Substitutions in a nanobody against a DUF4442 protein

The target is a DUF4442 domain-containing protein from Mycobacteriales.

Target sequence: MSFFGKAYEPFVPFGGSDPDFAKLREVANGLAPHTEHNDIRIIDLDAERAVAQIPDVTHLHNHVGTVHAAALYLGAEFCAAAAFVGTAAAHLERVEWMVVRDCRAVYTRPATGTITATAAVDLRAVRELAARGEPGRLDVDAKAVLRDPGGAVVGKVYFDYVCQIS

Starting nanobody, numbered sequentially along its chain: EVQLVESGGGLVQPGGSLRLSCVGSGRTLNDLAVGWYRQAPGQEPEFLARIYTNGKTRYADSVKGRFTISRDLAKSTVYLQMDYLKPEDTAVYYCNAFDVKRVDDAWGQGTQVTVSS

Here is the predicted structure of the unmutated complex.
Amino acid sequence: MSFFGKAYEPFVPFGGSDPDFAKLREVANGLAPHTEHNDIRIIDLDAERAVAQIPDVTHLHNHVGTVHAAALYLGAEFCAAAAFVGTAAAHLERVEWMVVRDCRAVYTRPATGTITATAAVDLRAVRELAARGEPGRLDVDAKAVLRDPGGAVVGKVYFDYVCQIS
Amino acid sequence: EVQLVESGGGLVQPGGSLRLSCVGSGRTLNDLAVGWYRQAPGQEPEFLARIYTNGKTRYADSVKGRFTISRDLAKSTVYLQMDYLKPEDTAVYYCNAFDVKRVDDAWGQGTQVTVSS
Repeated sequence: MSFFGKAYEPFVPFGGSDPDFAKLREVANGLAPHTEHNDIRIIDLDAERAVAQIPDVTHLHNHVGTVHAAALYLGAEFCAAAAFVGTAAAHLERVEWMVVRDCRAVYTRPATGTITATAAVDLRAVRELAARGEPGRLDVDAKAVLRDPGGAVVGKVYFDYVCQIS
Repeated sequence: EVQLVESGGGLVQPGGSLRLSCVGSGRTLNDLAVGWYRQAPGQEPEFLARIYTNGKTRYADSVKGRFTISRDLAKSTVYLQMDYLKPEDTAVYYCNAFDVKRVDDAWGQGTQVTVSS
């Protein structure tokens, strides 16, 4: 048993060749106390992207009243992890765990109003997972883009995930 | 940067058919997931159908069985075939291209579809 256990077991019943994306989204939204406590939610999930909302509320503000960079990062990372679940839905039984190894965040504008994160993973990683017959580690690159209600980009986050497969 | 132009909208009688086209330029459709949405006045946009980069399709329940999405990569065009049209299908129809690598959307300007006798 790895240090992280089988973190993806709750998703497995809803994956496969005909995934239930609505159920995958529900599992994601109920899994992590930090995102749930802060009302950061996945609002759309499919085979190639995820969308999350980050509310513009007082407990997520920085000292100048815009959405805190840390809350933006949390929503972006949550969204990117959900995008992996959707994209790799056919193979979730083989995923033991996935963690962020490295990331880079670029914040371009003050974040006001409900912020939307849209994220996707590099599809090459999922093709390698699908083709691989042996246990091991897999690098997964992902990107999230953060937008205000007017559609303006307020930030981007690039993730370098390490994924352990069985 | 991708640019999208919709065409094929118009007036059609209930029970009729219409085919919408979405022509992309600036980048190849191979790398884009392309979908169709519609919006009637005073309503939120409604997802209809998407064709993913690998060619698989997804449909909203409201149009499954009546609408078919397809693409011609050589012509950089995505189609929405709409059959058995009803007055409630009246809306402006938009195509959307999602670039998985850039995590970015592009939208067309829309084409009006009106279903009435």

All structures and effects here are computed rather than measured, and real binding may differ.

Problem: The first trial changes the nanobody's tyrosine 52 to glutamine in CDR2, and phenylalanine 98 to arginine and lysine 101 to tryptophan in CDR3. What happens?

Solution: Computed binding goes down, and the variant has no reliable placement. In the starting design, Tyr52 rests against target Asp46 and Glu48, Phe98 against target Arg49, Thr118 and Ala120, and Lys101 only grazes target Lys143. Losing two aromatic rings may cost packing.

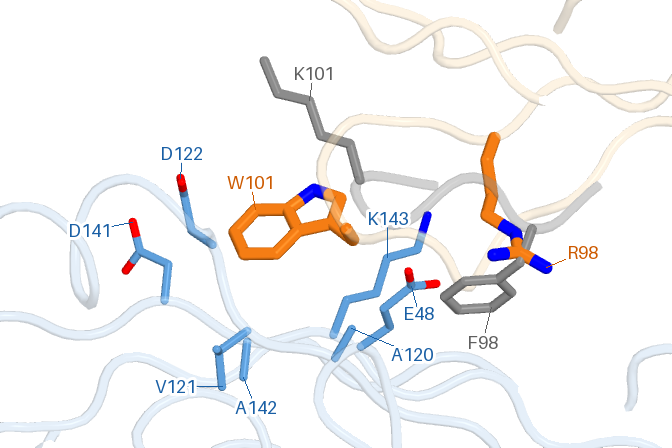
Lysine 101 to tryptophan and phenylalanine 98 to arginine near target Glu48, Ala120 and Lys143, with old side chains gray, new ones orange and target residues blue. Throughout, dashed lines are the polar contacts of just the one model drawn; some don't hold up in repeat predictions, and the text doesn't count them.

Problem: What follows from tyrosine 52 to leucine, valine 100 to threonine and aspartate 105 to glutamate?

Solution: This is predicted to strengthen binding greatly, and all three carry forward as the current lead. Leu52 and Thr100 keep their packing against target Glu48 but give up target Asp46 and Leu123, respectively. Glu105 trades a salt bridge with target Arg49 for a glancing contact with Arg147. The binder's Arg58 gains a salt bridge to target Asp44, which may outweigh these losses, though no single substitution can be credited.

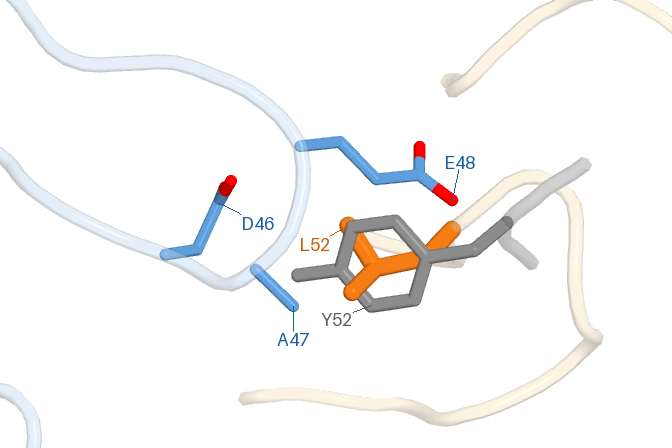
Tyrosine 52 to leucine beside target Asp46 and Glu48.

Problem: How does the current lead respond to arginine 50 to asparagine and arginine 58 to leucine in CDR2, plus phenylalanine 98 to aspartate?

Solution: Computed binding drops sharply, with no dependable pose. In the current lead, both arginines form salt bridges with target Asp46, and Arg58 also with Asp44. Neutral replacements cannot pair with these acids, and aspartate is a poor stand-in for a packing ring.

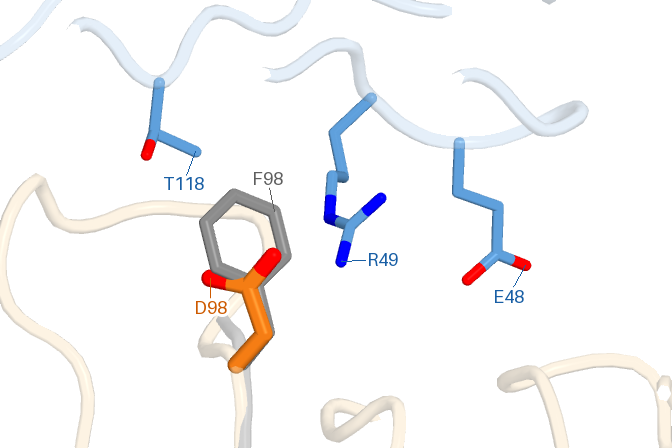
Phenylalanine 98 to aspartate, overlaid on the earlier pose, near target Arg49 and Thr118.

Problem: What about alanine 33 to serine in CDR1, with leucine 52 to tyrosine and asparagine 54 to aspartate in CDR2?

Solution: The calculation disfavors them. Ser33 gains a hydrogen bond to target Glu48 and Tyr52 packs there, but the binder's Thr53 loses its hydrogen bonds and packing with that glutamate. Asp54 loses the asparagine's faint contact with it, perhaps through repulsion. One new hydrogen bond to Glu48 apparently does not replace those lost.

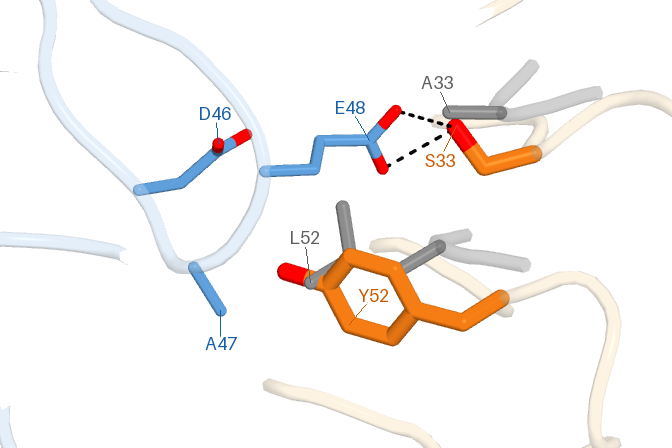
Leucine 52 to tyrosine and alanine 33 to serine near target Asp46 and Glu48.

Problem: What is expected from arginine 50 to serine, lysine 56 to methionine and phenylalanine 98 to methionine?

Solution: They are predicted to diminish binding severely, leaving the pose uncertain. The binder's Lys56 only brushes target Ser17, so the likelier costs are Arg50's salt bridge and Phe98's flat face, which flexible methionine may not reproduce.

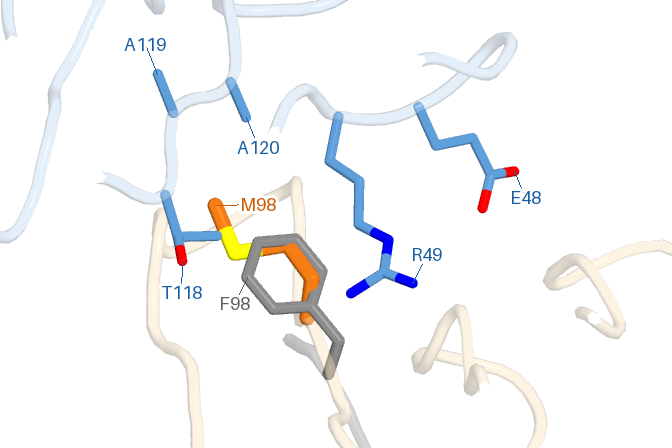
Phenylalanine 98 to methionine near target Arg49, Thr118 and Ala120.

Problem: How do arginine 50 to aspartate and threonine 100 to arginine fare together?

Solution: Computed binding goes down. Arg100 packs against target Glu48 and Leu123 and hydrogen-bonds to the backbone of Val121. Asp50, however, replaces a salt bridge with a like charge beside target Asp46, which probably outweighs those gains.

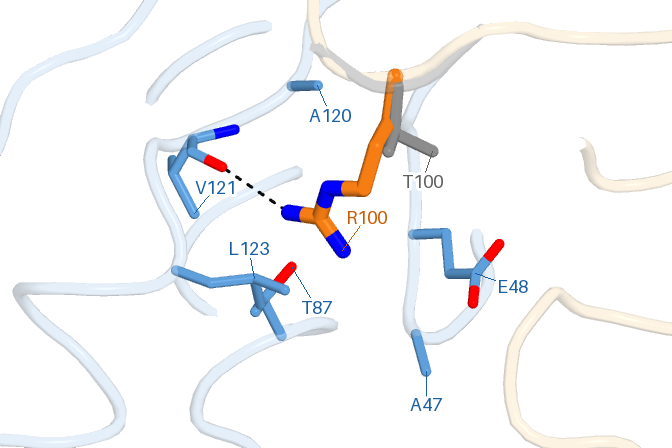
Threonine 100 to arginine near target Glu48, Val121 and Leu123.

Problem: In CDR3, what comes of threonine 100 to tryptophan and valine 103 to tyrosine?

Solution: The calculation strongly disfavors the pair and cannot settle on a pose. In the current lead, Thr100 sits against target Glu48, and Val103 against the strand residues Lys143 and Val145. Two large rings may not fit where these compact side chains do.

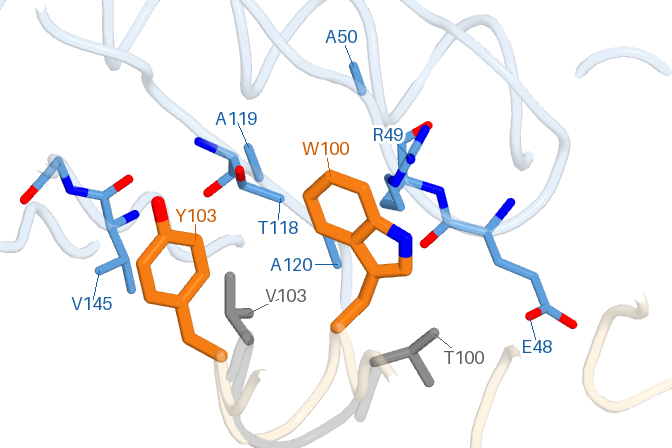
Valine 103 to tyrosine and threonine 100 to tryptophan, overlaid on the earlier pose, near target Glu48, Thr118 and Val145.

Problem: What do valine 103 to histidine and glutamate 105 to methionine do?

Solution: They are predicted to weaken binding greatly, and the placement becomes unreliable. Histidine is bulkier and more polar than valine, so it may suit target Val145 poorly. Methionine removes a negative charge near target Arg147, although that contact is slight.

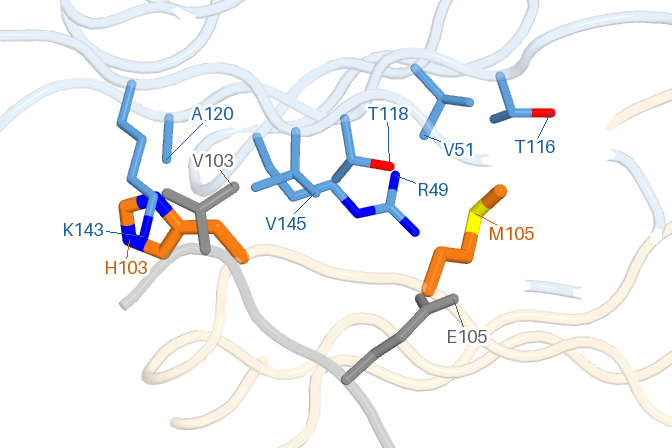
Valine 103 to histidine and glutamate 105 to methionine near target Arg49, Lys143 and Val145.

Problem: What results from arginine 50 to threonine with aspartate 104 to glutamate in CDR3?

Solution: Computed binding falls. Thr50 has no lasting target contact, and Glu104 only skims target Arg147, where aspartate forms a salt bridge. The binder's Glu105 picks up a salt bridge with target Arg49, and Phe98 and Val103 pack more widely, but this seems insufficient to replace two charge pairs.

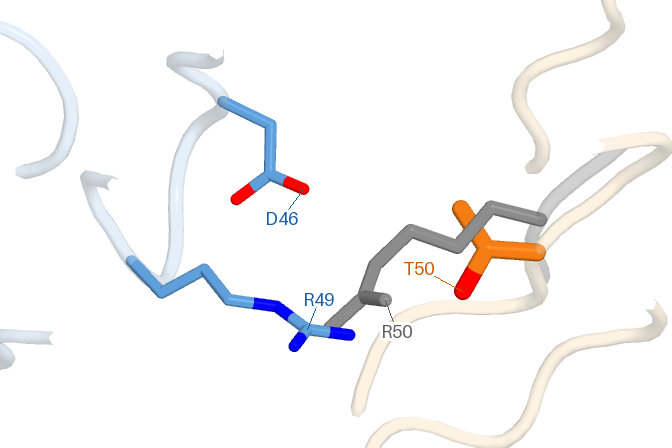
Arginine 50 to threonine near target Asp46 and Arg49.

Problem: Where do alanine 33 to phenylalanine, threonine 53 to valine and valine 103 to serine leave the design?

Solution: Computed binding goes far down, with no trustworthy pose. Valine lacks the hydroxyl with which the binder's Thr53 can hydrogen-bond to target Glu48, and Phe33 may crowd that same glutamate. Ser103 offers little nonpolar surface to target Val145.

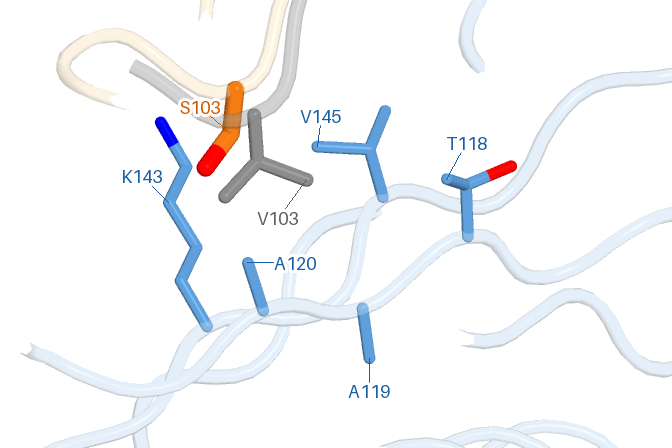
Valine 103 to serine, overlaid on the earlier pose, near target Lys143 and Val145.

Problem: Within CDR2, what is the effect of leucine 52 to phenylalanine and arginine 58 to asparagine?

Solution: The pair is predicted to diminish binding greatly. Phe52 covers more of the target than leucine, touching Asp46 and Ala47 as well as Glu48. Asn58 holds no steady contact, so the salt bridges to target Asp44 and Asp46 vanish. Charge pairing here seems to matter more than extra packing.

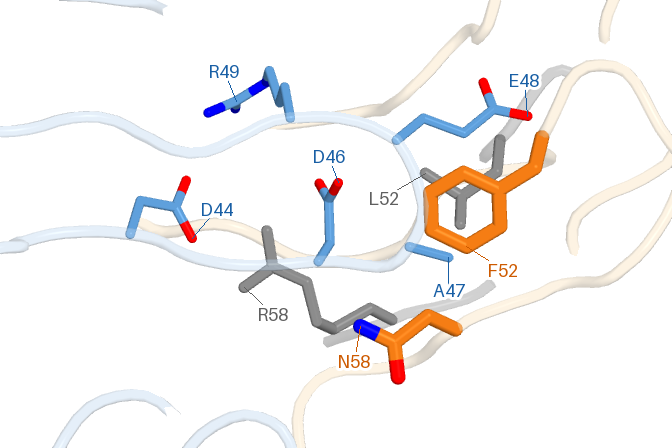
Leucine 52 to phenylalanine and arginine 58 to asparagine along target Asp44, Asp46 and Glu48.

Problem: How do arginine 50 to tyrosine, leucine 52 to lysine and arginine 102 to isoleucine perform?

Solution: They are heavily disfavored by the calculation, which finds no convincing pose. Tyr50 cannot form a salt bridge with target Asp46, and a lysine in place of the leucine by target Glu48 brings no rescue. The binder's Arg102 meets target Lys143 through a backbone hydrogen bond, so its side chain's role is unclear.

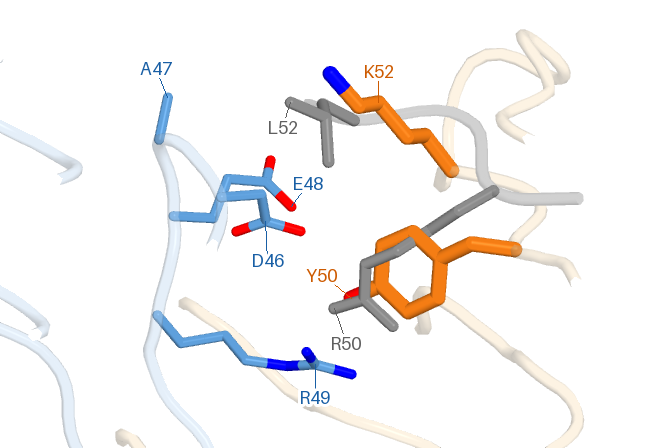
Arginine 50 to tyrosine and leucine 52 to lysine near target Asp46, Glu48 and Arg49.

Problem: What happens with arginine 50 to lysine and asparagine 54 to aspartate?

Solution: Computed binding declines steeply, and the pose is in doubt. Lysine keeps the charge but may lack the reach and hydrogen-bonding geometry that arginine offers target Asp46. Alternatively, Asp54 may repel target Glu48, and this trial cannot separate the two.

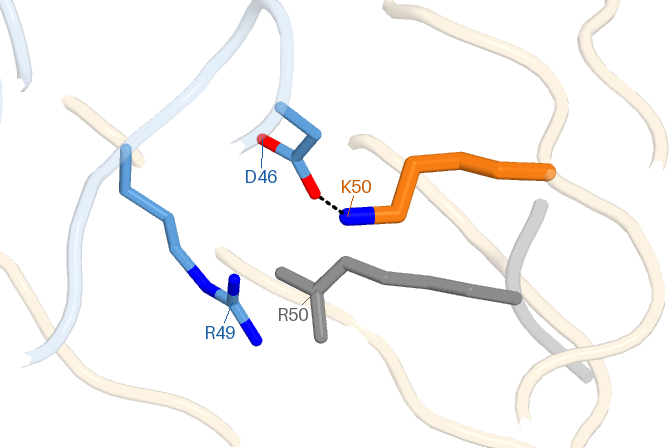
Arginine 50 to lysine near target Asp46 and Arg49.

Problem: What about arginine 58 to tyrosine, phenylalanine 98 to asparagine and arginine 102 to glycine?

Solution: These are predicted to weaken binding markedly, with no reliable placement. The binder loses both a charge facing target Asp44 and Asp46 and a ring against target Arg49 and Thr118. Glycine may also loosen the CDR3 backbone by target Lys143.

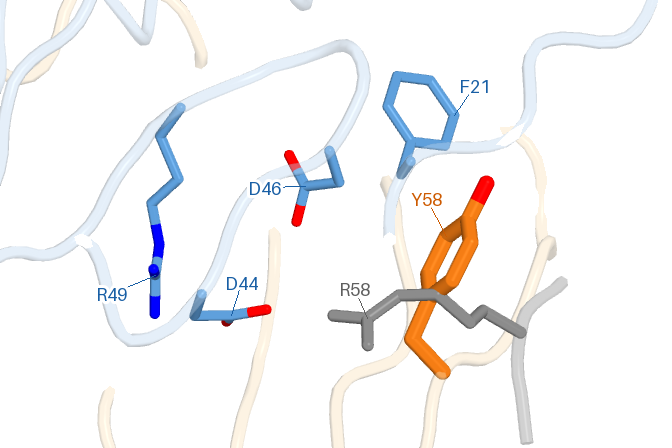
Arginine 58 to tyrosine near target Phe21, Asp44 and Asp46.

Problem: How does CDR3 take phenylalanine 98 to isoleucine and threonine 100 to isoleucine?

Solution: Computed binding goes down greatly, and no pose stands out. The similar valine is tolerated at position 100 in the starting design, so suspicion falls on position 98. A branched side chain may not lie against target Arg49 and Thr118 as a ring does.

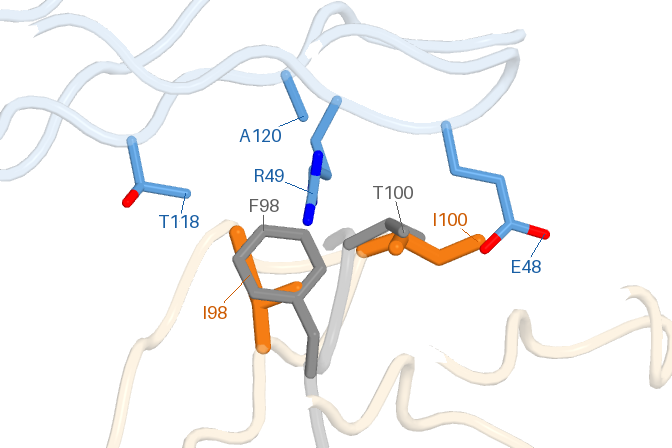
Phenylalanine 98 and threonine 100, each to isoleucine, near target Glu48, Arg49 and Thr118.

Problem: What follows from leucine 52 to isoleucine, arginine 58 to phenylalanine and glutamate 105 to aspartate?

Solution: The calculation strongly disfavors the set and leaves its placement unresolved. Ile52 is a modest change beside target Glu48, and Asp105 restores the starting residue. The likeliest cost is that Phe58 cannot pair with target Asp44 and Asp46.

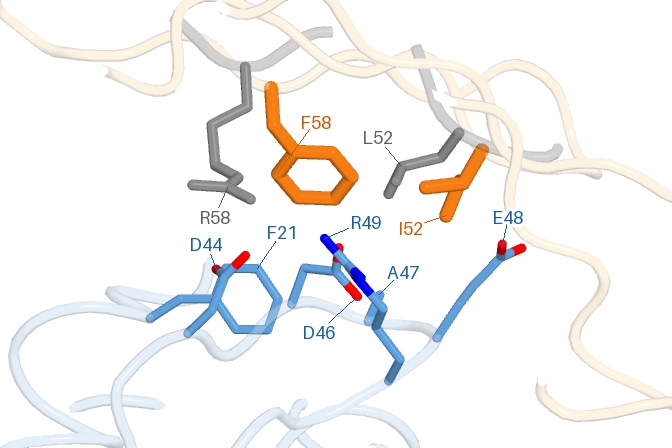
Arginine 58 to phenylalanine and leucine 52 to isoleucine near target Asp44, Asp46 and Glu48.

Problem: What is the effect of arginine 50 to glutamine, threonine 100 to lysine and valine 103 to glutamate?

Solution: They are predicted to diminish binding sharply, without a credible pose. Lys100 and Glu103 might seem to complement target Glu48 and Lys143. However, Glu103 also brings a charge toward nonpolar target Val145, and Gln50 forfeits the salt bridge to target Asp46.

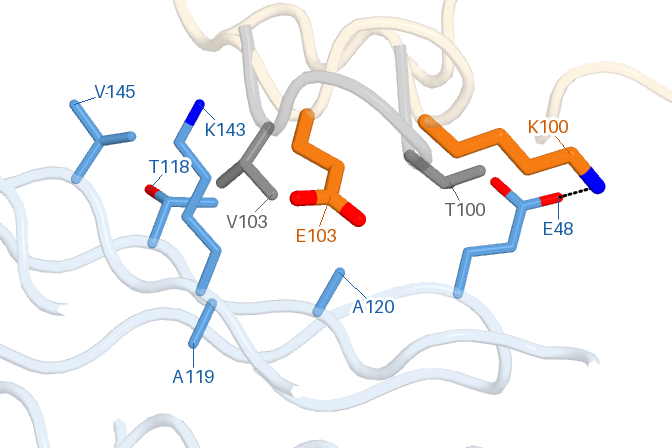
Valine 103 to glutamate and threonine 100 to lysine near target Glu48, Lys143 and Val145.

Problem: What comes of alanine 33 to glycine in CDR1 and lysine 101 to arginine in CDR3?

Solution: This is predicted to boost binding, and both enter the current lead. Like the residues they replace, Gly33 only grazes target Glu48 and Arg101 has no steady contact. Elsewhere, the binder's Arg50 adds a salt bridge to target Glu48 and packs against Arg49, and framework Tyr37 hydrogen-bonds to that Arg49, while Thr100 loses its packing. Removing a methyl group may give Arg50 room, but neither substitution is tested alone.

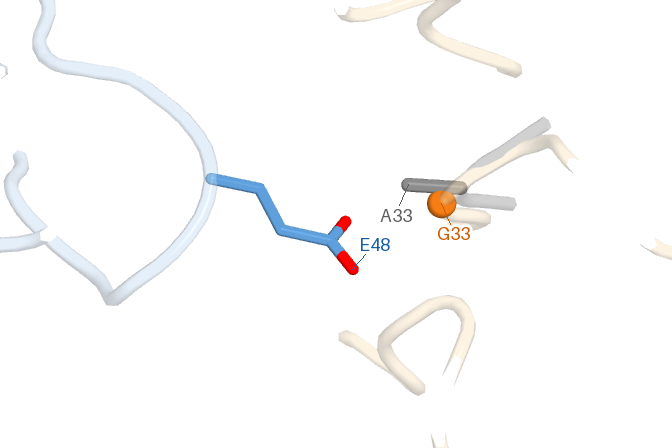
Alanine 33 to glycine beside target Glu48.

This last design is the best overall, with computed binding far above the start and a moderately confident interface. It carries Gly33, Leu52, Thr100, Arg101 and Glu105.

Final sequence: EVQLVESGGGLVQPGGSLRLSCVGSGRTLNDLGVGWYRQAPGQEPEFLARILTNGKTRYADSVKGRFTISRDLAKSTVYLQMDYLKPEDTAVYYCNAFDTRRVDEAWGQGTQVTVSS

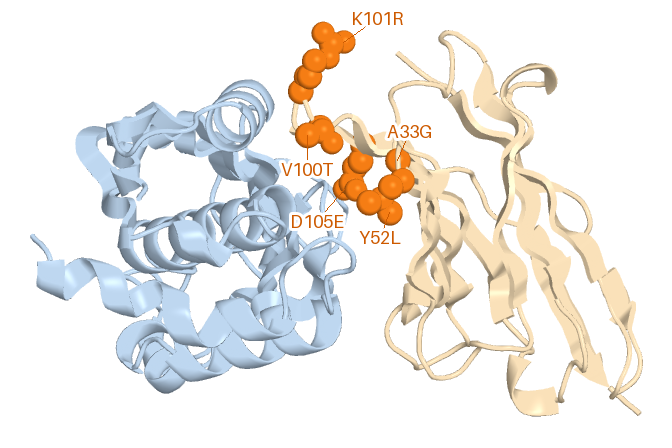
The whole final complex, with the target pale blue, the binder pale orange and the changed side chains as orange spheres.

Against the target's acidic Asp44, Asp46 and Glu48, the predictions favor arginines at binder positions 50 and 58, despite the like charge of nearby target Arg49. Around Glu48 they favor the hydrogen bonds of Thr53, leucine at 52 and a very small residue at 33. Target Arg49 is met by binder Tyr37 and the ring of Phe98, which also covers target Thr118 and Ala120.

In CDR3, the predictions also favor a backbone hydrogen bond from position 102 to target Lys143, compact nonpolar Val103 against target Lys143 and Val145, and acidic Asp104 and Glu105 facing target Arg147. They disfavor designs that replace Arg50, Arg58 or Phe98, put an acid at 54, or place a bulky or polar side chain at 103. Since every trial combines substitutions, each preference remains an inference.